The target is a bacterial cupin type-2 domain-containing protein.

Target sequence: MRAADAAPRTKPSNYPEPFASRMTGREKRALGDVFGLRNFGVNQTRLAPGAISALRHHHTKQDEFIYILQGHPTLLTDEGATALAPGMCAGFVAGSGNGHQLMNQTEDDVVYLEVGDRTPGDEGHYPDDDLQAVMRDGAWVFMHKDGTPYPSTKTP

Starting minibinder sequence: MSKYYKEAAKFLREKYSDEELEEYVKAMEEMGSQGFAKYTSKKYDREEANYLFIFAFEKLLEKKKR

Predicted starting complex, target first:
């Protein structure tokens, strides 16, 4: 199948407010799910000008990989800001603590492929925001760094 | 510091004092990286906005490592 023939996800973000509103201009096509893949996710993601891939974060158990298909996003990590171009890729090892994020600071769309494993018991940590996430019963639960919940967090 | 930071610092120091650059670092700390990028993109051309972003982001990373 062509990736463009996969319907984009209808829900723009699982983040609670005030973080969900920061995710405008991101569109994900869950290619792996179209084929029923279970052990890892594969998304083709489009970032409009000004959009971000996610809040800057790192995972405790799940590896991530990205490959730039179109445009010139900025990669933000604990090592600094790096300009990326089509054909460039990056990987983020689970447990490294390296907070990462793509940001589209250009006037053109960015398109990239992202691959993430689905190892159970994962946590998401956000260096720049009062947010953390814990996988519970197959769903992400978002909370303040002190462990108190956000008011509108949905659970499956 | 990255090579991109070194390029940014060289460009910016031709236009700004160290005090002015520190004000941009504080602005990013207060509004966040996404808000800072939106703010500077409205005021400056792309090259300058990108250099300000790189400079401020890496300065804040340096502060967090202490």
């Amino acid at each position: 199948m062509r990736a463009a023939d996969a319907a984009p996800r209808t829900k723009p973000s699982n983040y609670p407010e005030p973080f969900a509103s920061r995710m405008t201009g991101r569109e994900k096509r869950a290619l792996g799910d179209v084929f029923g893949l279970r052990n890892f996710g594969v998304n083709q993601t489009r970032l409009a000008p000004g959009a971000i891939s996610a809040l800057r974060h790192h995972h405790t158990k799940q590896d991530e990989f990205i490959y730039i298909l179109q445009g010139h996003p900025t990669l933000l990590t604990d090592e600094g800001a790096t300009a990326l171009a089509p054909g460039m890729c990056a990987g983020f090892v689970a447990g490294s603590g390296n907070g990462h994020q793509l940001m589209n600071q250009t006037e053109d769309d960015v398109v990239y492929l992202e691959v993430g494993d689905r190892t159970p018991g994962d946590e998401g940590h956000y260096p720049d925001d009062d947010l953390q996430a814990v996988m519970r019963d197959g769903a992400w639960v978002f909370m303040h760094k002190d462990g108190t919940p956000y008011p509108s967090t949905k659970t499956p | 510091m990255s090579k991109y930071y070194k390029e940014a610092a060289k460009f910016l120091r031709e236009k700004y004092s160290d005090e002015e650059l520190e004000e941009y670092v504080k602005a990013m700390e207060e509004m966040g990286s996404q808000g800072f990028a939106k703010y500077t993109s409205k005021k400056y051309d792309r090259e300058e906005a990108n250099y300000l972003f790189i400079f401020a982001f890496e300065k804040l990373l340096e502060k967090k490592k202490r």

Every structure and outcome here is a computed prediction, untested by experiment.

## Round 1

We begin with Gln34Pro, Arg46Thr and Glu58Ser in the binder. The predicted call: greatly reduced binding. Originally, Gln34 hydrogen-bonds to the target's Arg22 backbone and Glu58 to its Ala81 backbone. The variant cannot be placed reliably. Proline may disrupt helix 3, but we cannot separate the swaps. The starting design remains the reference, our best so far.

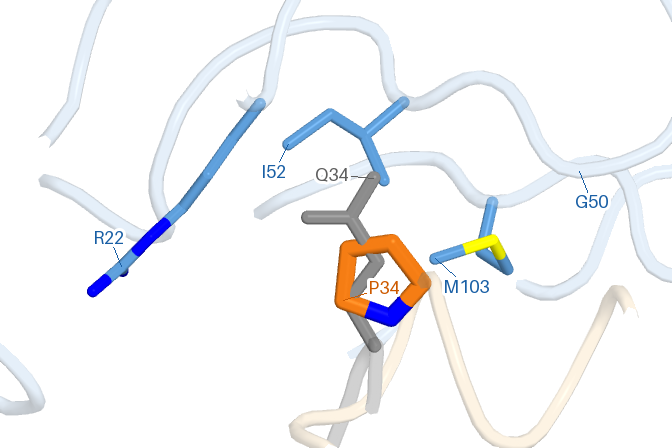
Gln34Pro near target Arg22 and Ile52, with the old side chain gray, the new one orange and target residues blue. Throughout, dashed lines are the polar contacts of just the one model drawn; the text counts only contacts that most of the models share.

## Round 2

Next come Ser41Leu and Asn50Glu, and the result is a tighter predicted binder than the reference. Ser41 had no lasting contact, whereas leucine reaches target Pro49, Thr106 and Glu107. Glu50 only brushes the target, so the surface buried by leucine is the likelier explanation. We keep both swaps.

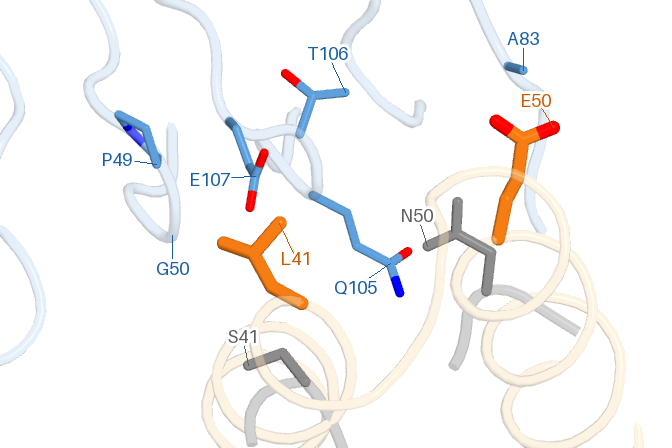
Ser41Leu and Asn50Glu beside target Pro49, Gln105, Thr106 and Glu107.

## Round 3

Thr40Leu with Glu58Asp appears to improve predicted binding. Binder position 40 loses its hydrogen bond to target Gln105, while the shorter Asp58 preserves contacts with target Gly80 and Ala81. The binder's Gln34 adds a hydrogen bond to target Arg22, but the swapped residues themselves offer no clear explanation. Both carry forward.

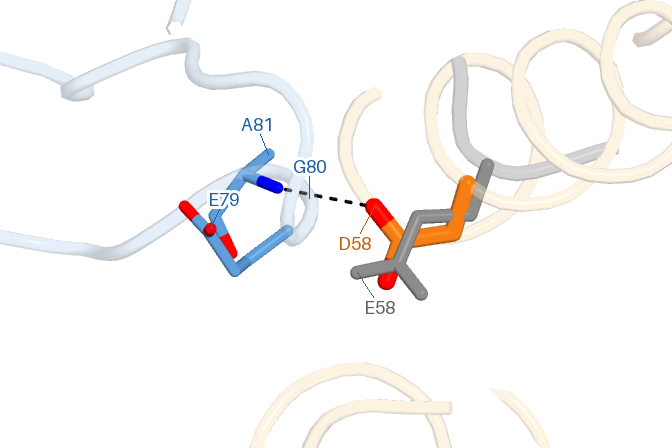
Glu58Asp beside target Glu79, Gly80 and Ala81.

## Round 4

When Leu41Pro and Phe53Ile are modeled, the complex is destabilized. Proline gives up leucine's packing and may strain the helix. Ile53 still meets target Met103 and Gln105, but loses Thr74 and Leu76, which the ring reached. The reference stands.

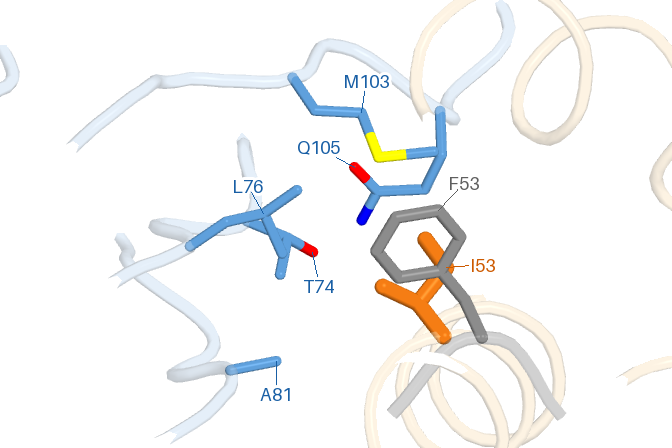
Phe53Ile among target Thr74, Leu76, Met103 and Gln105.

## Round 5

We set the Gln34Leu, Arg46Gln variant against the reference, and its predicted binding is far inferior. Leu34 packs against the target but cannot supply glutamine's hydrogen bonds to Arg22 and Gly50 there, suggesting that this patch prefers a polar partner. Binder position 46 also lets go of target His72. We keep neither swap.

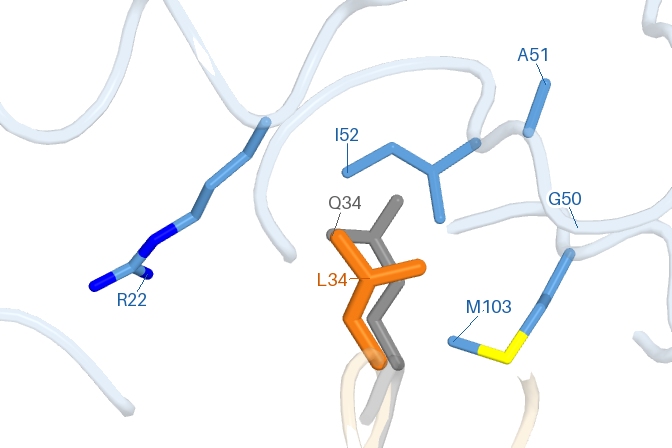
Gln34Leu near target Arg22, Gly50, Ile52 and Met103.

## Round 6

Glu50Val, Phe53Gln and Leu61Asn versus the reference: much weaker, by prediction. No dependable complex emerges. Phe53 had covered target Leu76 and Met103, and Leu61 had rested on target Asp78, so making both polar plausibly removes useful packing. We discard the set.

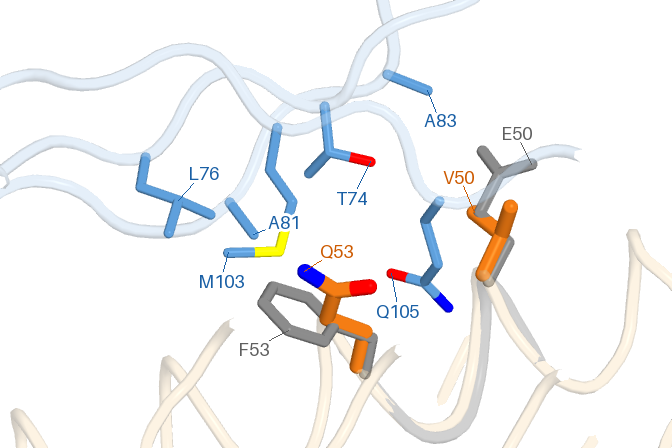
Phe53Gln and Glu50Val, overlaid on the earlier pose, near target Leu76, Ala83 and Met103.

## Round 7

Now we look at Ala37Asn and Ile54Met. The prediction: sharply reduced binding. Asn37 gains a hydrogen bond to target Gln105, but Met54 loosens against target Ala81, and the binder's Tyr4, Gln34 and Leu41 each lose a contact. Perhaps the new side chains nudge the surfaces out of register. The reference holds.

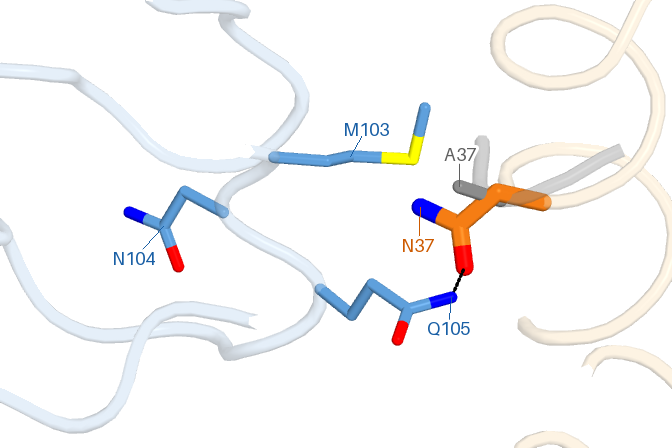
Ala37Asn beside target Met103, Asn104 and Gln105.

## Round 8

Here we evaluate Ser33Ile with Leu41Ser, and get a far looser predicted binder. Ile33, like serine before it, only grazes the target. Ser41 surrenders leucine's packing against target Pro49, Gln105 and Thr106, supporting our reading of round 2. Neither swap stays.

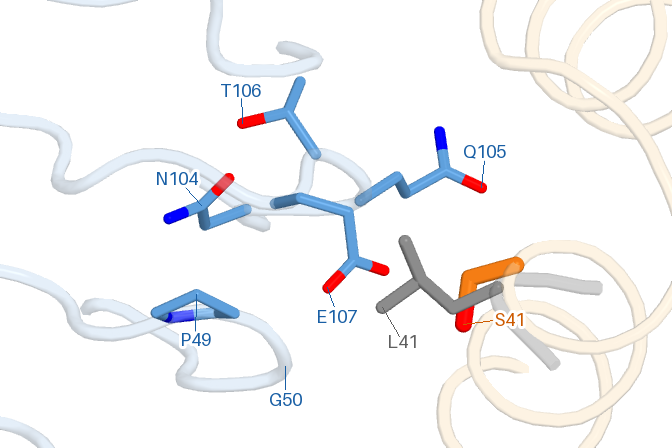
Leu41Ser near target Pro49, Gln105 and Thr106.

## Round 9

Together, Glu50Leu, Phe53Leu and Asp58Glu appear to impair predicted binding. Leu53 loses target Leu76, Leu50 remains peripheral, and Glu58 makes the same contacts as aspartate. These modest differences do not identify a cause, and the reference is unchanged.

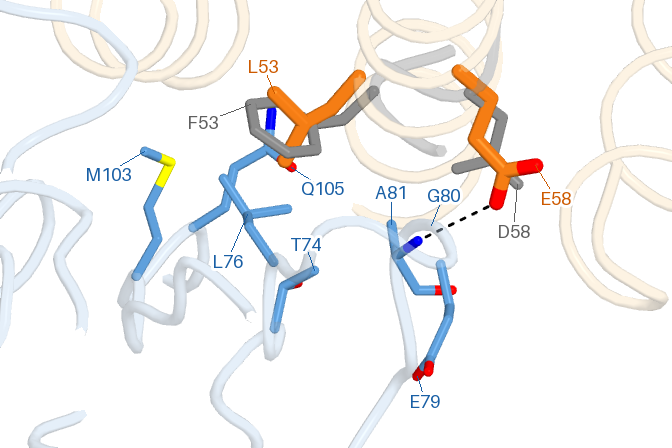
Phe53Leu and Asp58Glu with target Leu76, Gly80, Ala81 and Met103.

## Round 10

With Phe53Leu and Phe57Trp, the modeled complex is stabilized. Trp57 retains the old ring's packing against target Arg56, Leu76, Gly80 and Ala81, and adds a hydrogen bond to the target's Thr77 backbone. Tryptophan has a ring NH that phenylalanine lacks, which may explain the gain. Leu53 again loses target Leu76, so that loss can evidently be tolerated. Both swaps enter the reference.

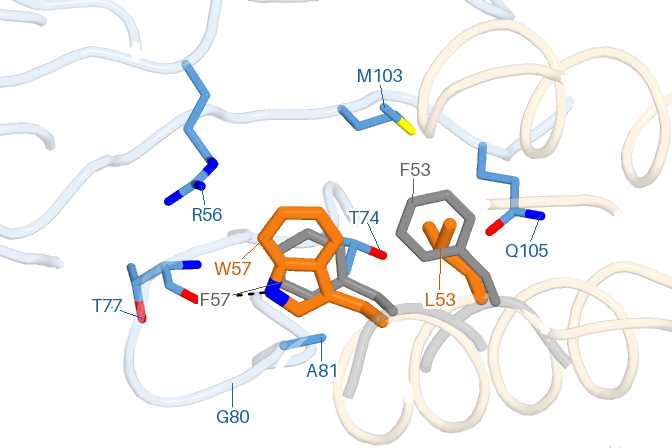
Phe57Trp and Phe53Leu among target Arg56, Thr74, Thr77 and Met103.

## Round 11

The Ser33Pro, Ala37Gly, Arg46Ala variant is set against the reference, and its computed binding is about the same. Pro33 meets target Leu76, the Gly37 backbone hydrogen-bonds to target Gln105, and Ala46 trades target His72 for Glu107. Contacts lost by the binder's Gln34 and Leu41 may offset these gains. We stay with the reference.

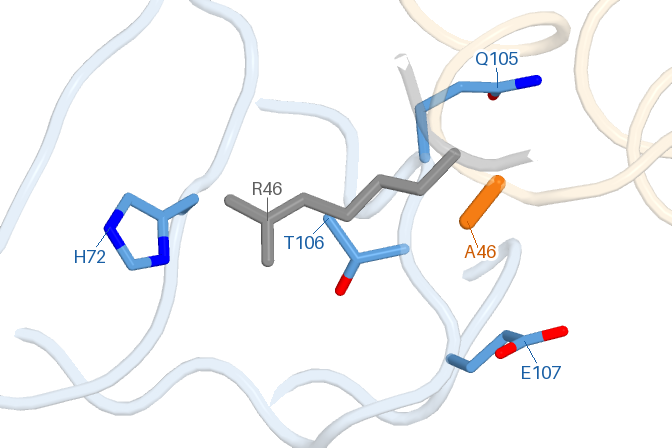
Arg46Ala near target His72, Thr106 and Glu107.

## Round 12

Arg46Gln, Trp57Arg and Leu61Glu against the reference: predicted to be far weaker. Without a trustworthy placement, we can only reason from the old contacts. Arg57 would sit near target Arg56, and Glu61 near target Asp78, possibly replacing good packing with charge repulsion. None is retained.

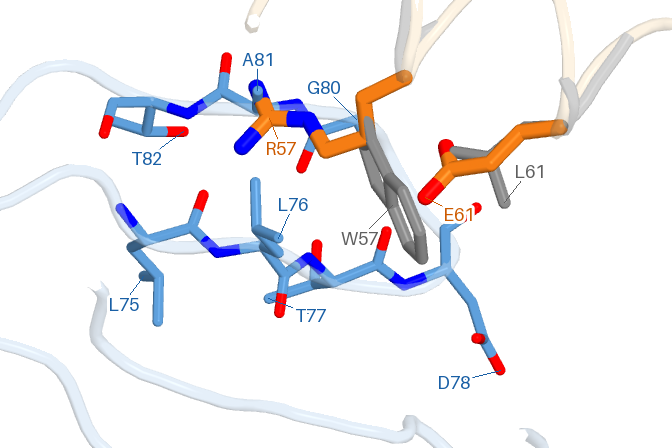
Trp57Arg and Leu61Glu, overlaid on the earlier pose, near target Leu76, Thr77 and Asp78.

## Round 13

We turn to Ala37Gly, Arg46Ala and Glu50Ser. The predicted call: enhanced binding. Gly37 and Ala46 repeat their contacts from round 11, and the short Ser50 hydrogen-bonds to the backbone of target Gln105, a residue glutamate only skimmed. That bond may make the difference, although this variant also lacks round 11's proline. All three swaps carry forward.

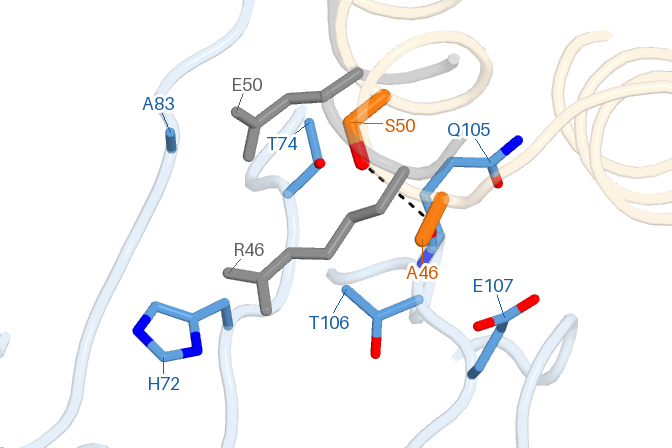
Arg46Ala and Glu50Ser beside target His72, Gln105, Thr106 and Glu107.

## Round 14

Under evaluation are Gln34Tyr, Trp57Tyr and Leu61Tyr, which give a much looser predicted binder. Its position on the target is uncertain. Tyrosine may be too bulky at binder positions 34 and 61, or fail to reproduce the hydrogen bonds to target Arg22 and Thr77. We keep the reference.

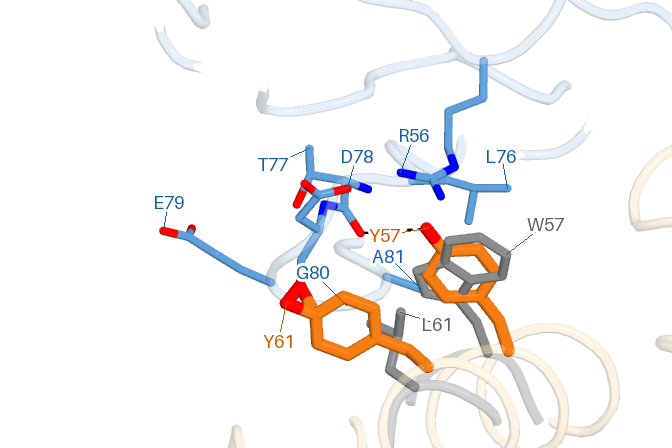
Trp57Tyr and Leu61Tyr near target Arg56, Leu76, Thr77 and Asp78.

## Round 15

Gln34Ser, Ser50Ala and Leu53Ile appear to impair modeled binding severely. Ser34 loses the hydrogen bonds to target Arg22, presumably for lack of reach. Ala50 has no hydroxyl for the target's Gln105 backbone, and Ile53 again misses target Thr74. Any of these losses could matter, and we drop the set.

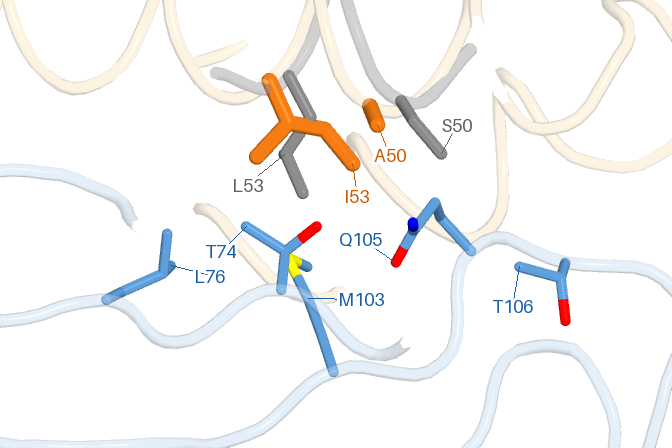
Leu53Ile and Ser50Ala with target Thr74, Met103 and Gln105.

## Round 16

When we model Ser33Pro and Gly37Ala, the complex is destabilized. Pro33 gains packing against target Met103 and Asp128, but Ala37 loses the backbone hydrogen bond to target Gln105. In this setting, even a methyl group may hinder close approach, though proline could also contribute. The reference stays.

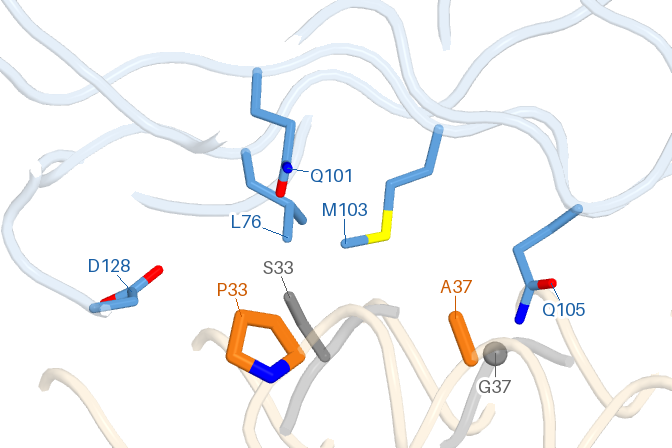
Ser33Pro and Gly37Ala near target Met103, Gln105 and Asp128.

## Round 17

We compare the Leu41Tyr, Asp58Leu variant with the reference and find its predicted binding far inferior. No convincing arrangement forms. Tyrosine might crowd target Gln105, where Leu41 fitted, while Leu58 removes a polar group beside the target's Ala81 backbone. Neither is adopted.

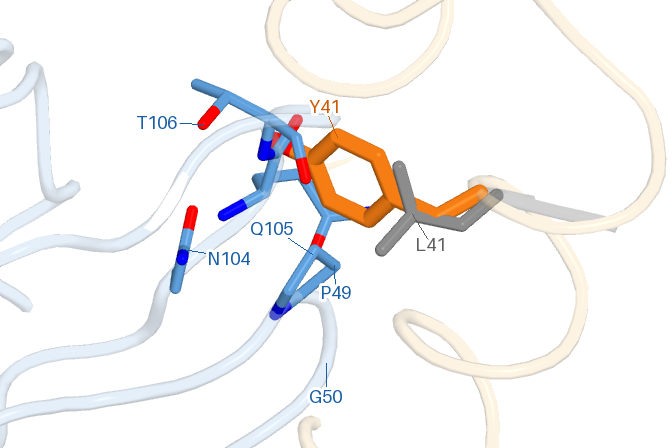
Leu41Tyr, overlaid on the earlier pose, near target Pro49, Gln105 and Thr106.

## Round 18

Leu41Ala and Leu53Phe versus the reference: much weaker in the prediction. Phe53 regains target Leu76, but Ala41 scarcely reaches target Gln105, and the binder's Gly37 and Ala46 lose contacts too. Since earlier references accommodated Phe53, the smaller side chain at 41 is the likelier cause. We leave both swaps behind.

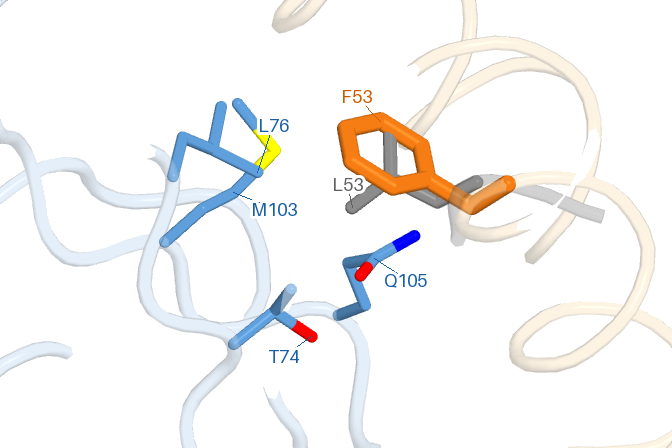
Leu53Phe among target Thr74, Leu76, Met103 and Gln105.

## Round 19

We look at Ala46Glu and Ala49Ile. The prediction: greatly reduced binding. Glu46 gains a hydrogen bond to the target's Glu107 backbone but brings its negative charge near target Asp108. Ile49, although larger, makes less contact with target Gln105, and the binder's Gly37 and Ser50 lose their hydrogen bonds to that residue. Repulsion and crowding are both plausible. The reference stands.

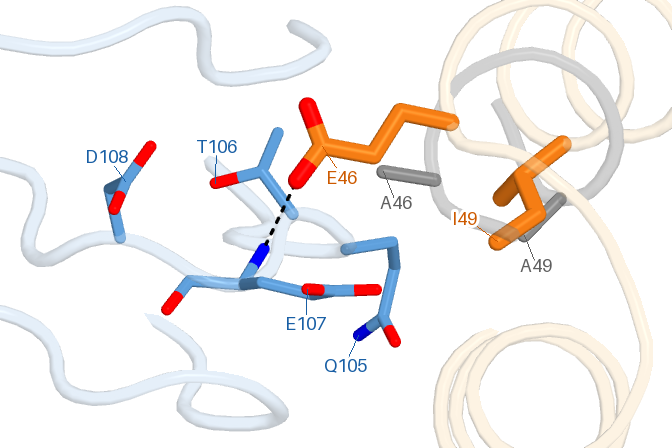
Ala46Glu and Ala49Ile beside target Gln105, Glu107 and Asp108.

## What this target wants

The best design is the one from round 13, predicted to bind far better than the start, with a confidently modeled interface. It carries Ala37Gly, Thr40Leu, Ser41Leu, Arg46Ala, Asn50Ser, Phe53Leu, Phe57Trp and Glu58Asp.

Final sequence: MSKYYKEAAKFLREKYSDEELEEYVKAMEEMGSQGFGKYLLKKYDAEEASYLLIFAWDKLLEKKKR

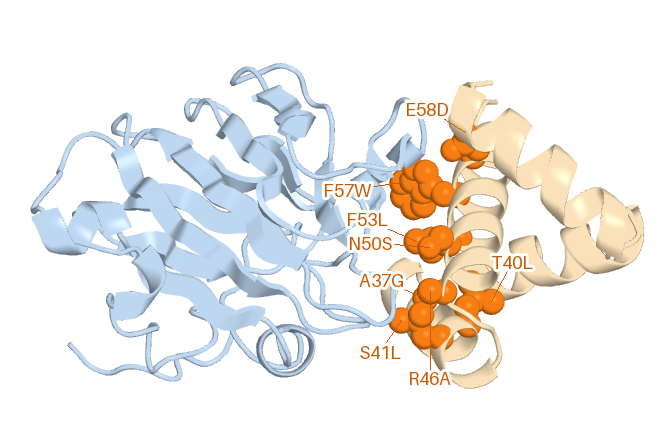
The whole final complex, with the target pale blue, the binder pale orange and side chains that differ from the start as orange spheres.

Binder helices 3 and 4 carry most of the interface. Because swaps always came in groups, each positional preference is an inference. Around target Gln105 to Glu107, the predictions favor small binder residues in combination: Gly37 and Ser50 for hydrogen bonds, and Ala46 and Ala49 for close packing. Beside them, position 41 does best with leucine's intermediate bulk.

Further along, the predictions favor binder Leu53 against target Thr74 and Met103, and binder Trp57 covering target Leu76 while bonding to the Thr77 backbone. The binder's Gln34 and Asp58 supply polar links to target Arg22 and Ala81, respectively. Its Leu61 rests on target Asp78, and its Tyr4 on target Thr82 and Ala83.

The predictions disfavor variants that replace the binder's Gln34 or Leu41, put isoleucine or glutamine at 53, or bring like charges toward target Arg56, Asp78 or Asp108. They also caution against chasing a single new contact: an added hydrogen bond seems most useful when the surrounding fit survives.